Researcher: The target comes from a bacterial nucleotidyltransferase: MNDKLANLLPEFKRASLRFKEVMEKEPDEFIRDSAIQRFEFTFELGWKAMKACLEEKGLKVYSPKEAIRSAFQEKIISREQGEVWLKMLETGNKTTHMYNEAMVKEIYNQLAAYVETAGQLVGELS

The starting design is a 64-residue minibinder: MELEELARAYEEIMREIEKSSEIEAMILAFRFLELLDKMEERGVDEETLREINEMSRELFEVLR

Predicted complex (target, then binder):
């Protein structure tokens, strides 16, 4: 494990656990906002963990899309994981357009499916 | 899978990719690339291996 991955992993684990925690709570306006923020942190740390793994193999990536594609190519993540991480990317792109409560609820409703996959990657890298 | 069946499946997936959003296209490409990897693992003749390699390259080029 390289130094970059070793430094990221505790933060990625904490973000993943906080994401799981908030998704276990009964949603309201504040819980949904928190869930989306924790999802965003978890996603960012996840793709950067993939990036660190790829750099150890001599491969450089500069975006979440590149990281997910190359992690699949290098067998760092399975096909099933890759599909979910791509859906997470798509959901994450929507958060920049989240200007009303209906859009917040729509995004929130997609998040439950991502909790297990994020935790899976934390466990595999630990 | 025989080479002819592989070629038909590839043409079909490429048509679906053309109709899909960027994310959906990448998901479809992941699925087909996994199929190609599994075929290669079981052993294929030289001609089929060359086709698999070309299909893989095209899938990653289209989605870049």
């Amino acid at each position: 494990m390289n130094d970059k991955l070793a430094n990221l992993l505790p933060e990625f684990k904490r973000a993943s656990l906080r994401f799981k925690e908030v998704m276990e709570k009964e949603p309201d306006e504040f819980i949904r906002d928190s869930a989306i923020q924790r999802f965003e942190f978890t996603f960012e740390l996840g793709w950067k963990a993939m990036k660190a793994c790829l750099e150890e193999k001599g491969l450089k990536v500069y975006s979440p899309k590149e990281a997910i594609r190359s992690a699949f190519q290098e067998k760092i993540i399975s096909r099933e994981q890759g599909e979910v991480w791509l859906k997470m990317l798509e959901t994450g792109n929507k958060t920049t357009h989240m200007y009303n409560e209906a859009m917040v609820k729509e995004i929130y409703n997609q998040l439950a499916a991502y909790v297990e996959t994020a935790g899976q990657l934390v466990g595999e890298l630990s | 899978m025989e080479l002819e069946e592989l070629a038909r499946a590839y043409e079909e997936i490429m048509r679906e990719i053309e109709k899909s959003s960027e994310i959906e296209a990448m998901i479809l490409a992941f699925r087909f690339l996994e199929l190609l990897d599994k075929m290669e693992e079981r052993g294929v003749d030289e001609e089929t291996l060359r086709e698999i390699n070309e299909m893989s390259r095209e899938l990653f080029e289209v989605l870049r």

Where do they meet?

Modeller: On a mostly helical face of the target. The binder's second helix lays Ile23, Met26, Ile27 and Phe30 around target Leu86, while its Glu22, Arg31, Glu34 and Asp37 form salt bridges with target Lys65, Glu83, Arg79 and Lys75, respectively. All structures and binding changes here are computed, not measured.

Researcher: Each mutant is built on the incumbent, the best design so far, and compared with it. What is predicted for binding with F30L plus L49M?

Modeller: Decline. Binder Phe30 normally rests against target Ile68, Arg69, Phe72, Gly82 and Leu86, whereas Leu49 is outside the interface. The mutant cannot be placed reliably, so its contacts are unknown.

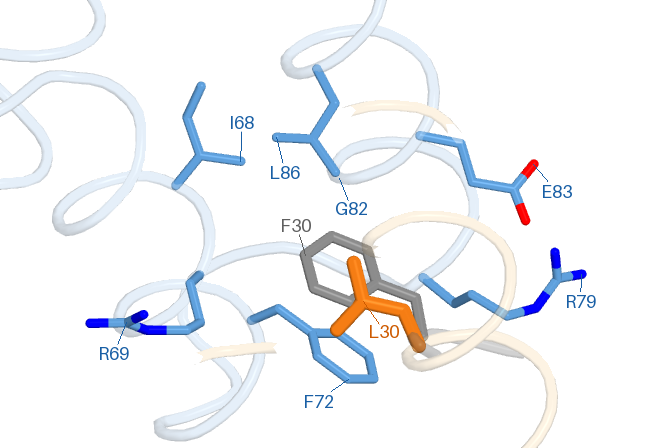
F30L near target Ile68, Phe72 and Leu86, with the old side chain gray, the new one orange and target residues blue. Here and below, any dashes link polar atoms that lie close in one sampled model; some don't hold up in repeat predictions, and the text doesn't count them.

Researcher: Is L33Y with R64L harmful or helpful?

Modeller: Neither; the prediction is roughly neutral. Binder Tyr33 meets target Phe72 as leucine does. In the binder's tail, Arg64 grazes target Lys65 and Arg69, and Leu64 only Arg69. Neither substitution is kept.

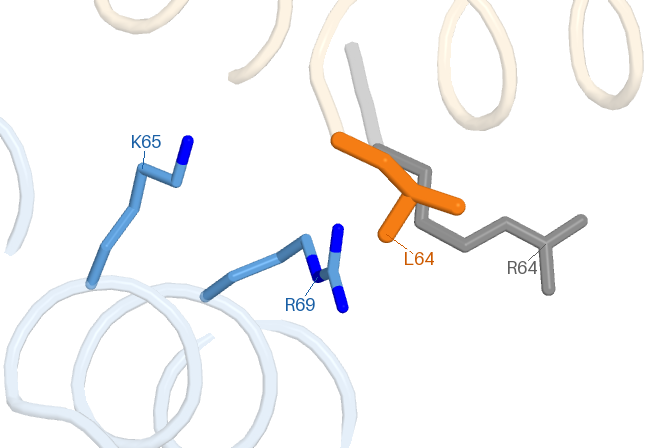
R64L beside target Lys65 and Arg69.

Researcher: How do I23F and D37E affect the favourability of binding?

Modeller: It is predicted to fall. Binder Ile23 fits against target Leu86, Leu89 and Glu90, and Asp37 pairs with target Lys75. A rigid ring at 23 might crowd its neighbours, but the mutant's placement is too uncertain to tell.

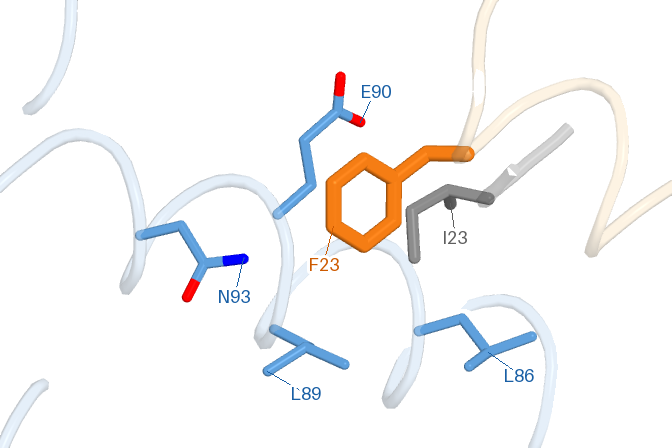
I23F near target Leu86, Leu89 and Glu90.

Researcher: Does F30L alone bind more or less avidly than the incumbent?

Modeller: Less avidly, by prediction, and again without a dependable arrangement. This isolates binder Phe30: leucine is also hydrophobic, but probably cannot cover the surface that the broad ring spans between target Phe72 and Leu86.

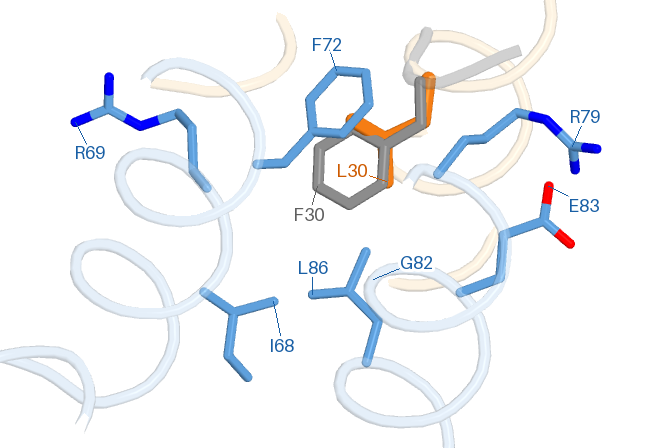
F30L near target Phe72, Gly82 and Leu86.

Researcher: Does E34W with D37Y strengthen binding?

Modeller: No, predicted binding weakens, and no trustworthy complex emerges. Both binder carboxylates give way to uncharged rings, which cannot form the salt bridges to target Arg79 and Lys75. That may explain the loss.

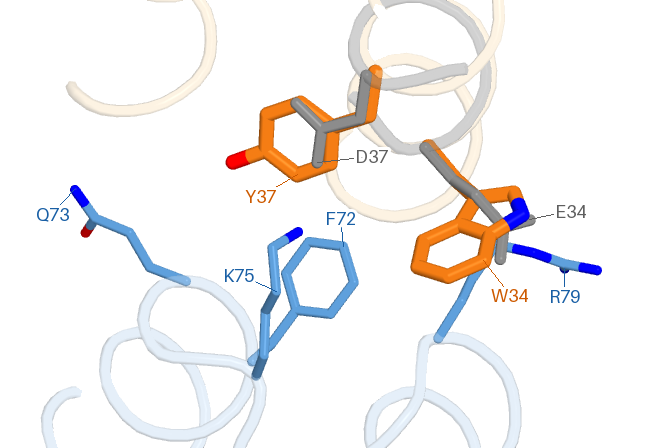
E34W and D37Y near target Lys75 and Arg79.

Researcher: E2T with D37E would impair recognition. True?

Modeller: Not true; predicted recognition improves, making this the incumbent. Binder Glu37 keeps the salt bridge to target Lys75 with a longer side chain, and the backbone of binder Leu63 gains a hydrogen bond to target Arg69. Position 2 stays out of the interface. Neither substitution can be credited separately.

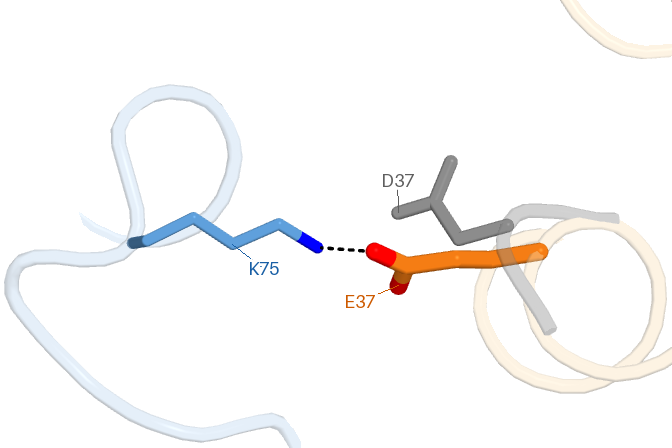
D37E beside target Lys75.

Researcher: A verdict on the predicted effect of R64A?

Modeller: Improvement. Binder Ala64, like the arginine, only brushes target Lys65 and Arg69. Removing a long, positive side chain near these positive residues may ease repulsion, though the earlier pair containing Leu64 shows no gain, so small size may matter too. R64A is carried forward.

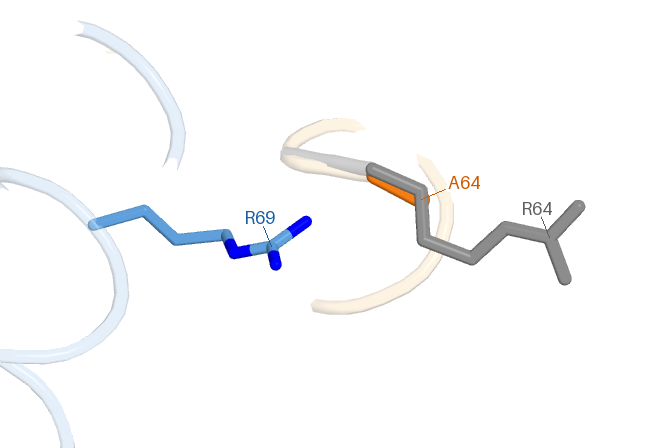
R64A beside target Arg69.

Researcher: Does R31N with A64W help or harm the complex?

Modeller: It is predicted to harm it greatly. Binder Arg31 sits close to the like-charged target Arg79 but bridges to target Glu83, which neutral asparagine cannot do. Tryptophan also adds bulk to the tail. With no reliable model of the complex, the blame stays unassigned.

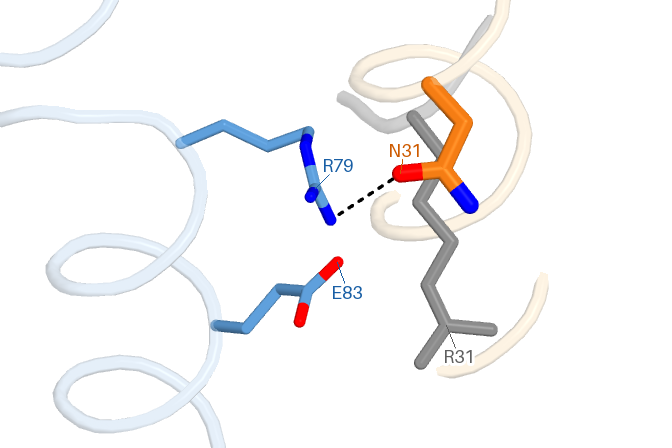
R31N near target Arg79 and Glu83.

Researcher: What do F30L and F60D do to the favourability of binding?

Modeller: It goes down in the prediction. Binder Leu30 retains target Phe72, Gly82 and Leu86 but loses Ile68 and Arg69, and binder Ile23 slips off target Leu89. On the third helix, Asp60 hydrogen-bonds to target Gln73, where phenylalanine rests against it. The lost contacts fit the idea that leucine is too small at 30.

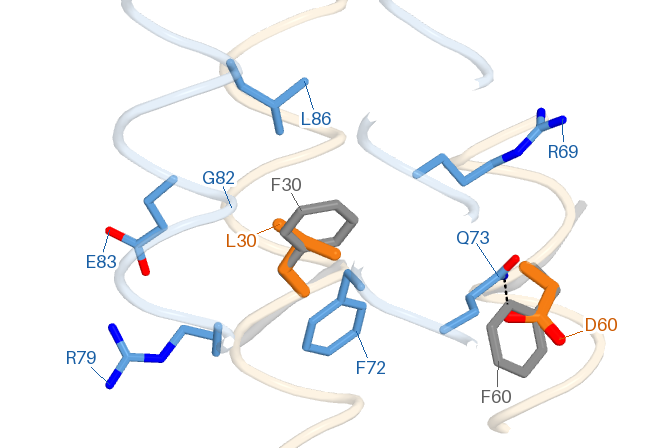
F30L and F60D near target Phe72, Gln73 and Leu86.

Researcher: Is the mutant with E11K and R50E a more or less avid binder?

Modeller: More avid, as modelled, so it becomes the incumbent. These positions, on the binder's first and third helices, have no lasting contact with the target before or after. The contacts do not explain the gain.

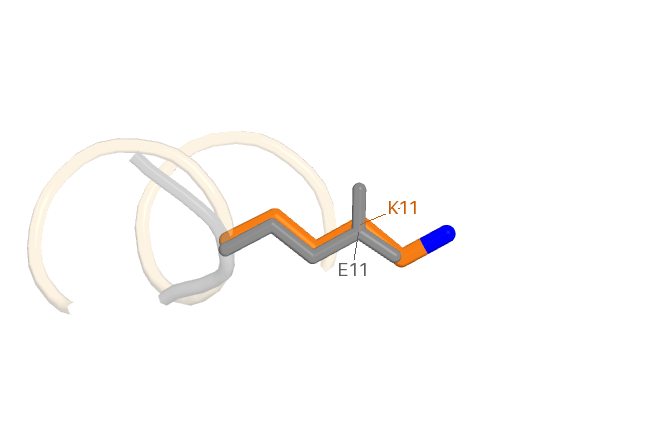
E11K, with no target residue close enough to draw.

Researcher: Do L33I and E40K strengthen binding?

Modeller: Yes, predicted binding strengthens, and both are kept. Binder Ile33 preserves leucine's hydrophobic contact with target Phe72, while position 40, further along that helix, stays unengaged. The branched isoleucine may fit better, but nothing isolates its contribution.

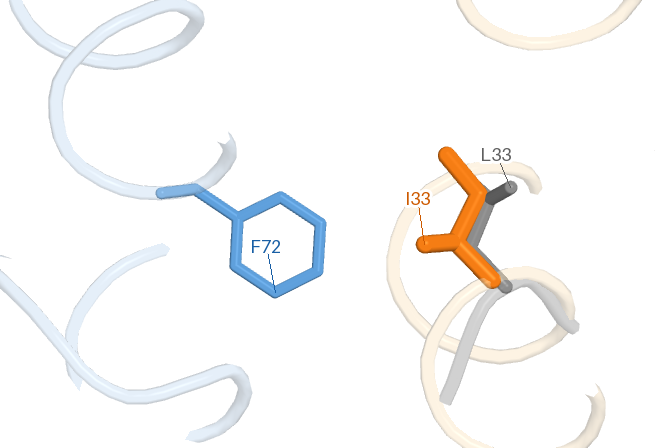
L33I beside target Phe72.

Researcher: F30L with M39A would impair recognition. Is that so?

Modeller: Yes, recognition is expected to suffer. Binder Leu30 again gives up target Ile68 and Arg69, this time picking up Glu83. The backbone of binder Ala64 gains a hydrogen bond to target Lys65, and position 39 remains outside the interface. The new contacts apparently do not compensate.

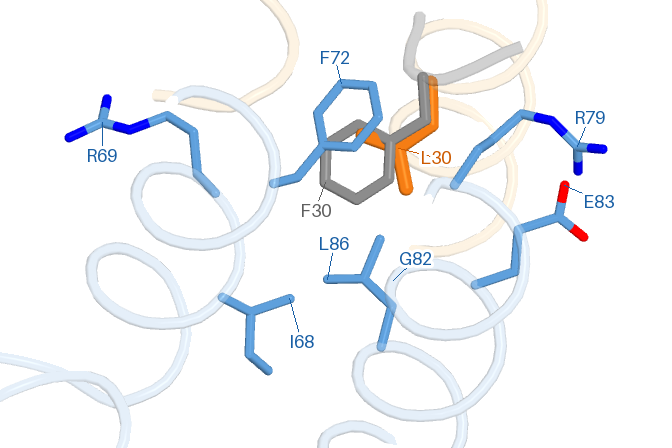
F30L near target Ile68, Arg69 and Glu83.

Researcher: Briefly, what is the prediction for F30L with L36R?

Modeller: A steep decline. Binder Leu30 lacks the ring's contacts with target Ile68 and Arg69. Position 36 engages nothing on the target either way, yet binder Phe60 leaves target Gln73, and binder Arg31 shifts its packing from target Glu83 to Arg79. The disturbance seems to spread across the interface.

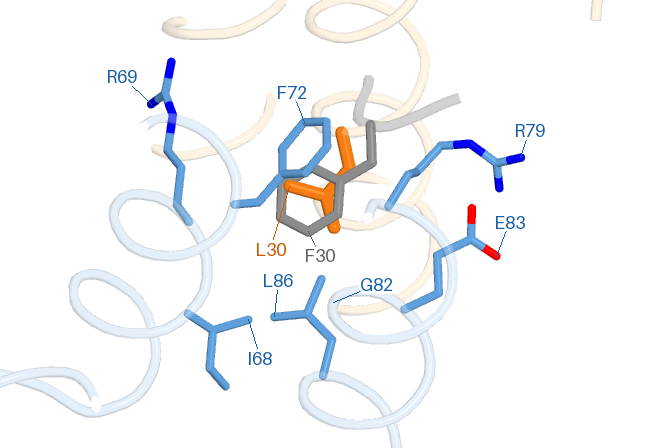
F30L near target Arg69, Phe72 and Leu86.

Researcher: Are R31E and E34T helpful or harmful?

Modeller: Very harmful, the prediction says. Binder Glu31 escapes the like-charge encounter with target Arg79, but now faces target Glu83 with a matching negative charge. Binder Thr34 still touches Arg79 without pairing ionically. Losing both salt bridges and adding that repulsion probably explains the drop.

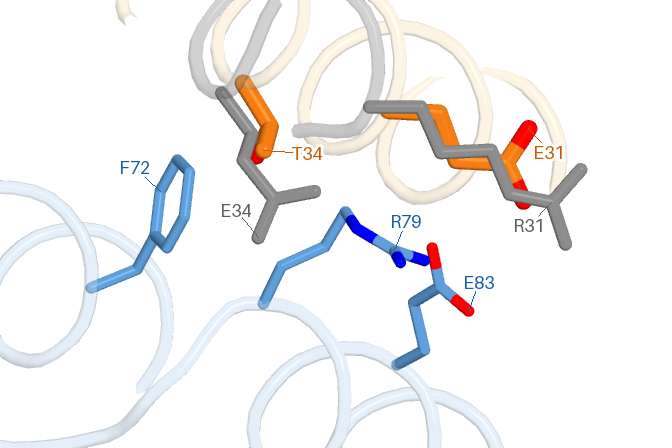
R31E and E34T near target Arg79 and Glu83.

Researcher: How does L36R alone affect the favourability of binding?

Modeller: The computed favourability drops. Neither side chain holds a contact with the target, but binder Phe60 again loses target Gln73. Leu36 may support the packing of the binder's own helices, which a charged arginine could unsettle.

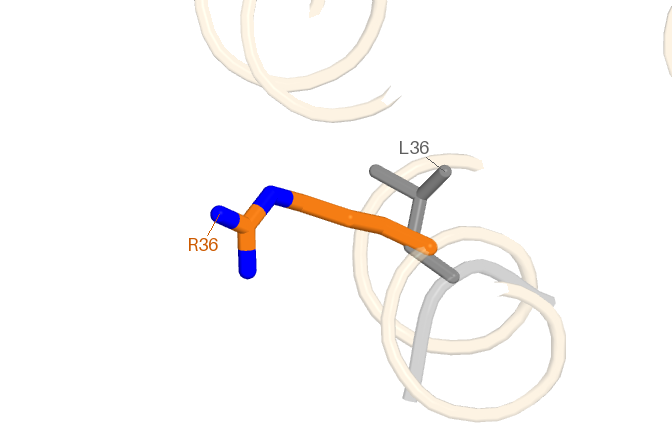
L36R, with no target residue close enough to draw.

Researcher: Would M26L with E34Q bind more or less avidly?

Modeller: Much less avidly, by prediction. Binder Leu26 keeps methionine's partners, target Lys65 and Leu86. Binder Gln34 still lies against target Arg79, but a hydrogen bond replaces the salt bridge. The missing charge is a plausible cause, though a poorer fit at 26 could contribute.

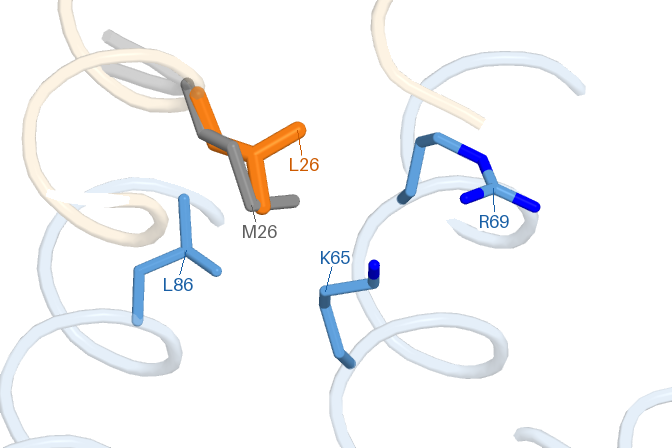
M26L near target Lys65, Arg69 and Leu86.

Researcher: Does E37D with V44A make binding stronger?

Modeller: No, predicted binding stays about the same, and the incumbent stands. Binder Asp37 bridges to target Lys75 just as glutamate does, and loop position 44 remains uninvolved. Either acid seems adequate, which cautions against crediting the earlier gain to glutamate's length.

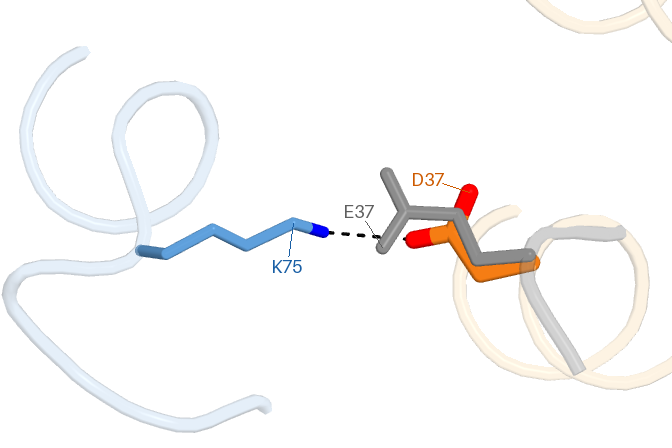
E37D beside target Lys75.

Researcher: F60D on its own would impair recognition. True?

Modeller: Not true; modelled recognition holds steady. Binder Asp60 trades the ring's contact with target Gln73 for a hydrogen bond to it, apparently an even exchange, so Phe60 stays. This points to F30L as the liability when the two are combined.

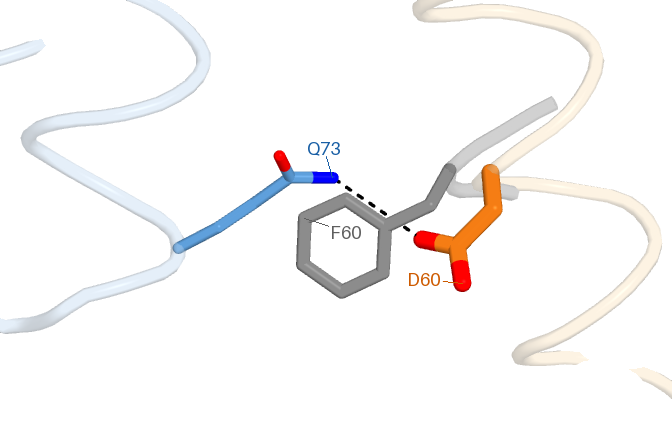
F60D beside target Gln73.

Researcher: In short, what is predicted for R31F with A64W?

Modeller: A sharp decline. Binder Phe31 leans on target Arg79 and loses the salt bridge to Glu83. Binder Trp64 settles against target Arg69, while binder Ile27 loses target Lys87. The added aromatic contact seems a poor exchange for the charge pair, although the two substitutions cannot be separated.

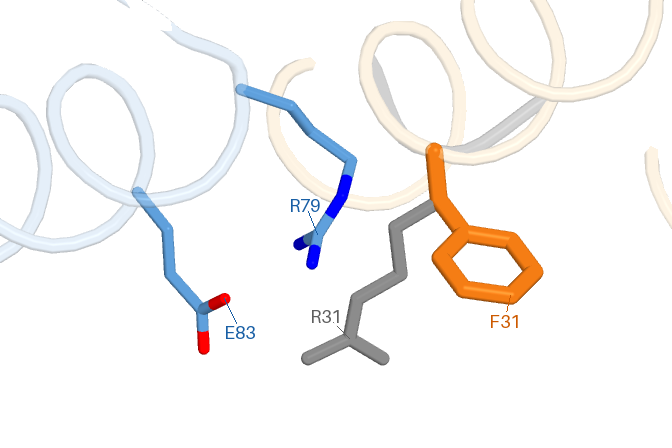
R31F near target Arg79 and Glu83.

Researcher: Which design is best overall?

Modeller: The incumbent carrying E2T, E11K, L33I, D37E, E40K, R50E and R64A. Its interface is confidently modelled, and its predicted binding is far better than the start's: MTLEELARAYKEIMREIEKSSEIEAMILAFRFIELLEKMKERGVDEETLEEINEMSRELFEVLA

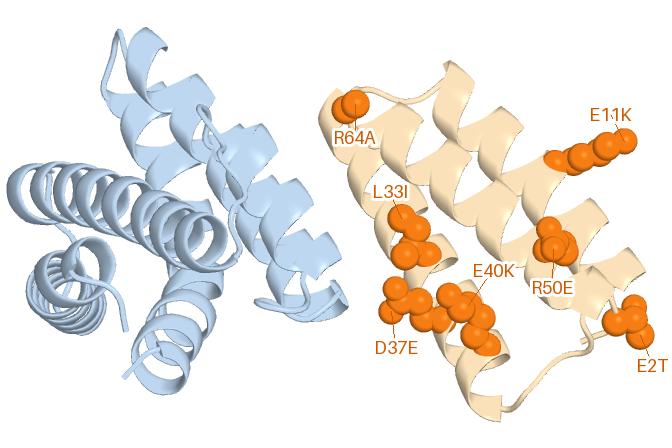
The final complex, with the target pale blue, the binder pale orange and side chains that differ from the start as orange spheres.

Researcher: What does this target want from a binder?

Modeller: The predictions favour a helix with a hydrophobic centre and matched charges around it. Binder Phe30 has the clearest support, spanning target Ile68 and Phe72 to Leu86. Binder Ile23, Met26 and Ile27 surround that leucine, and Ile33 meets target Phe72.

For charges, they favour binder Arg31 opposite target Glu83, Glu34 opposite target Arg79, and either acid at 37 opposite target Lys75, though the evidence comes from paired substitutions. Binder Glu22 pairs with target Lys65 but is never varied. Position 60 accepts phenylalanine or aspartate against target Gln73, and alanine suits the tail at 64.

They disfavour shrinking Phe30 to leucine, putting arginine at 36, and removing the charges at 31 or 34. Phenylalanine at 23 and tryptophan at 64 are suspect, but appear only alongside other substitutions.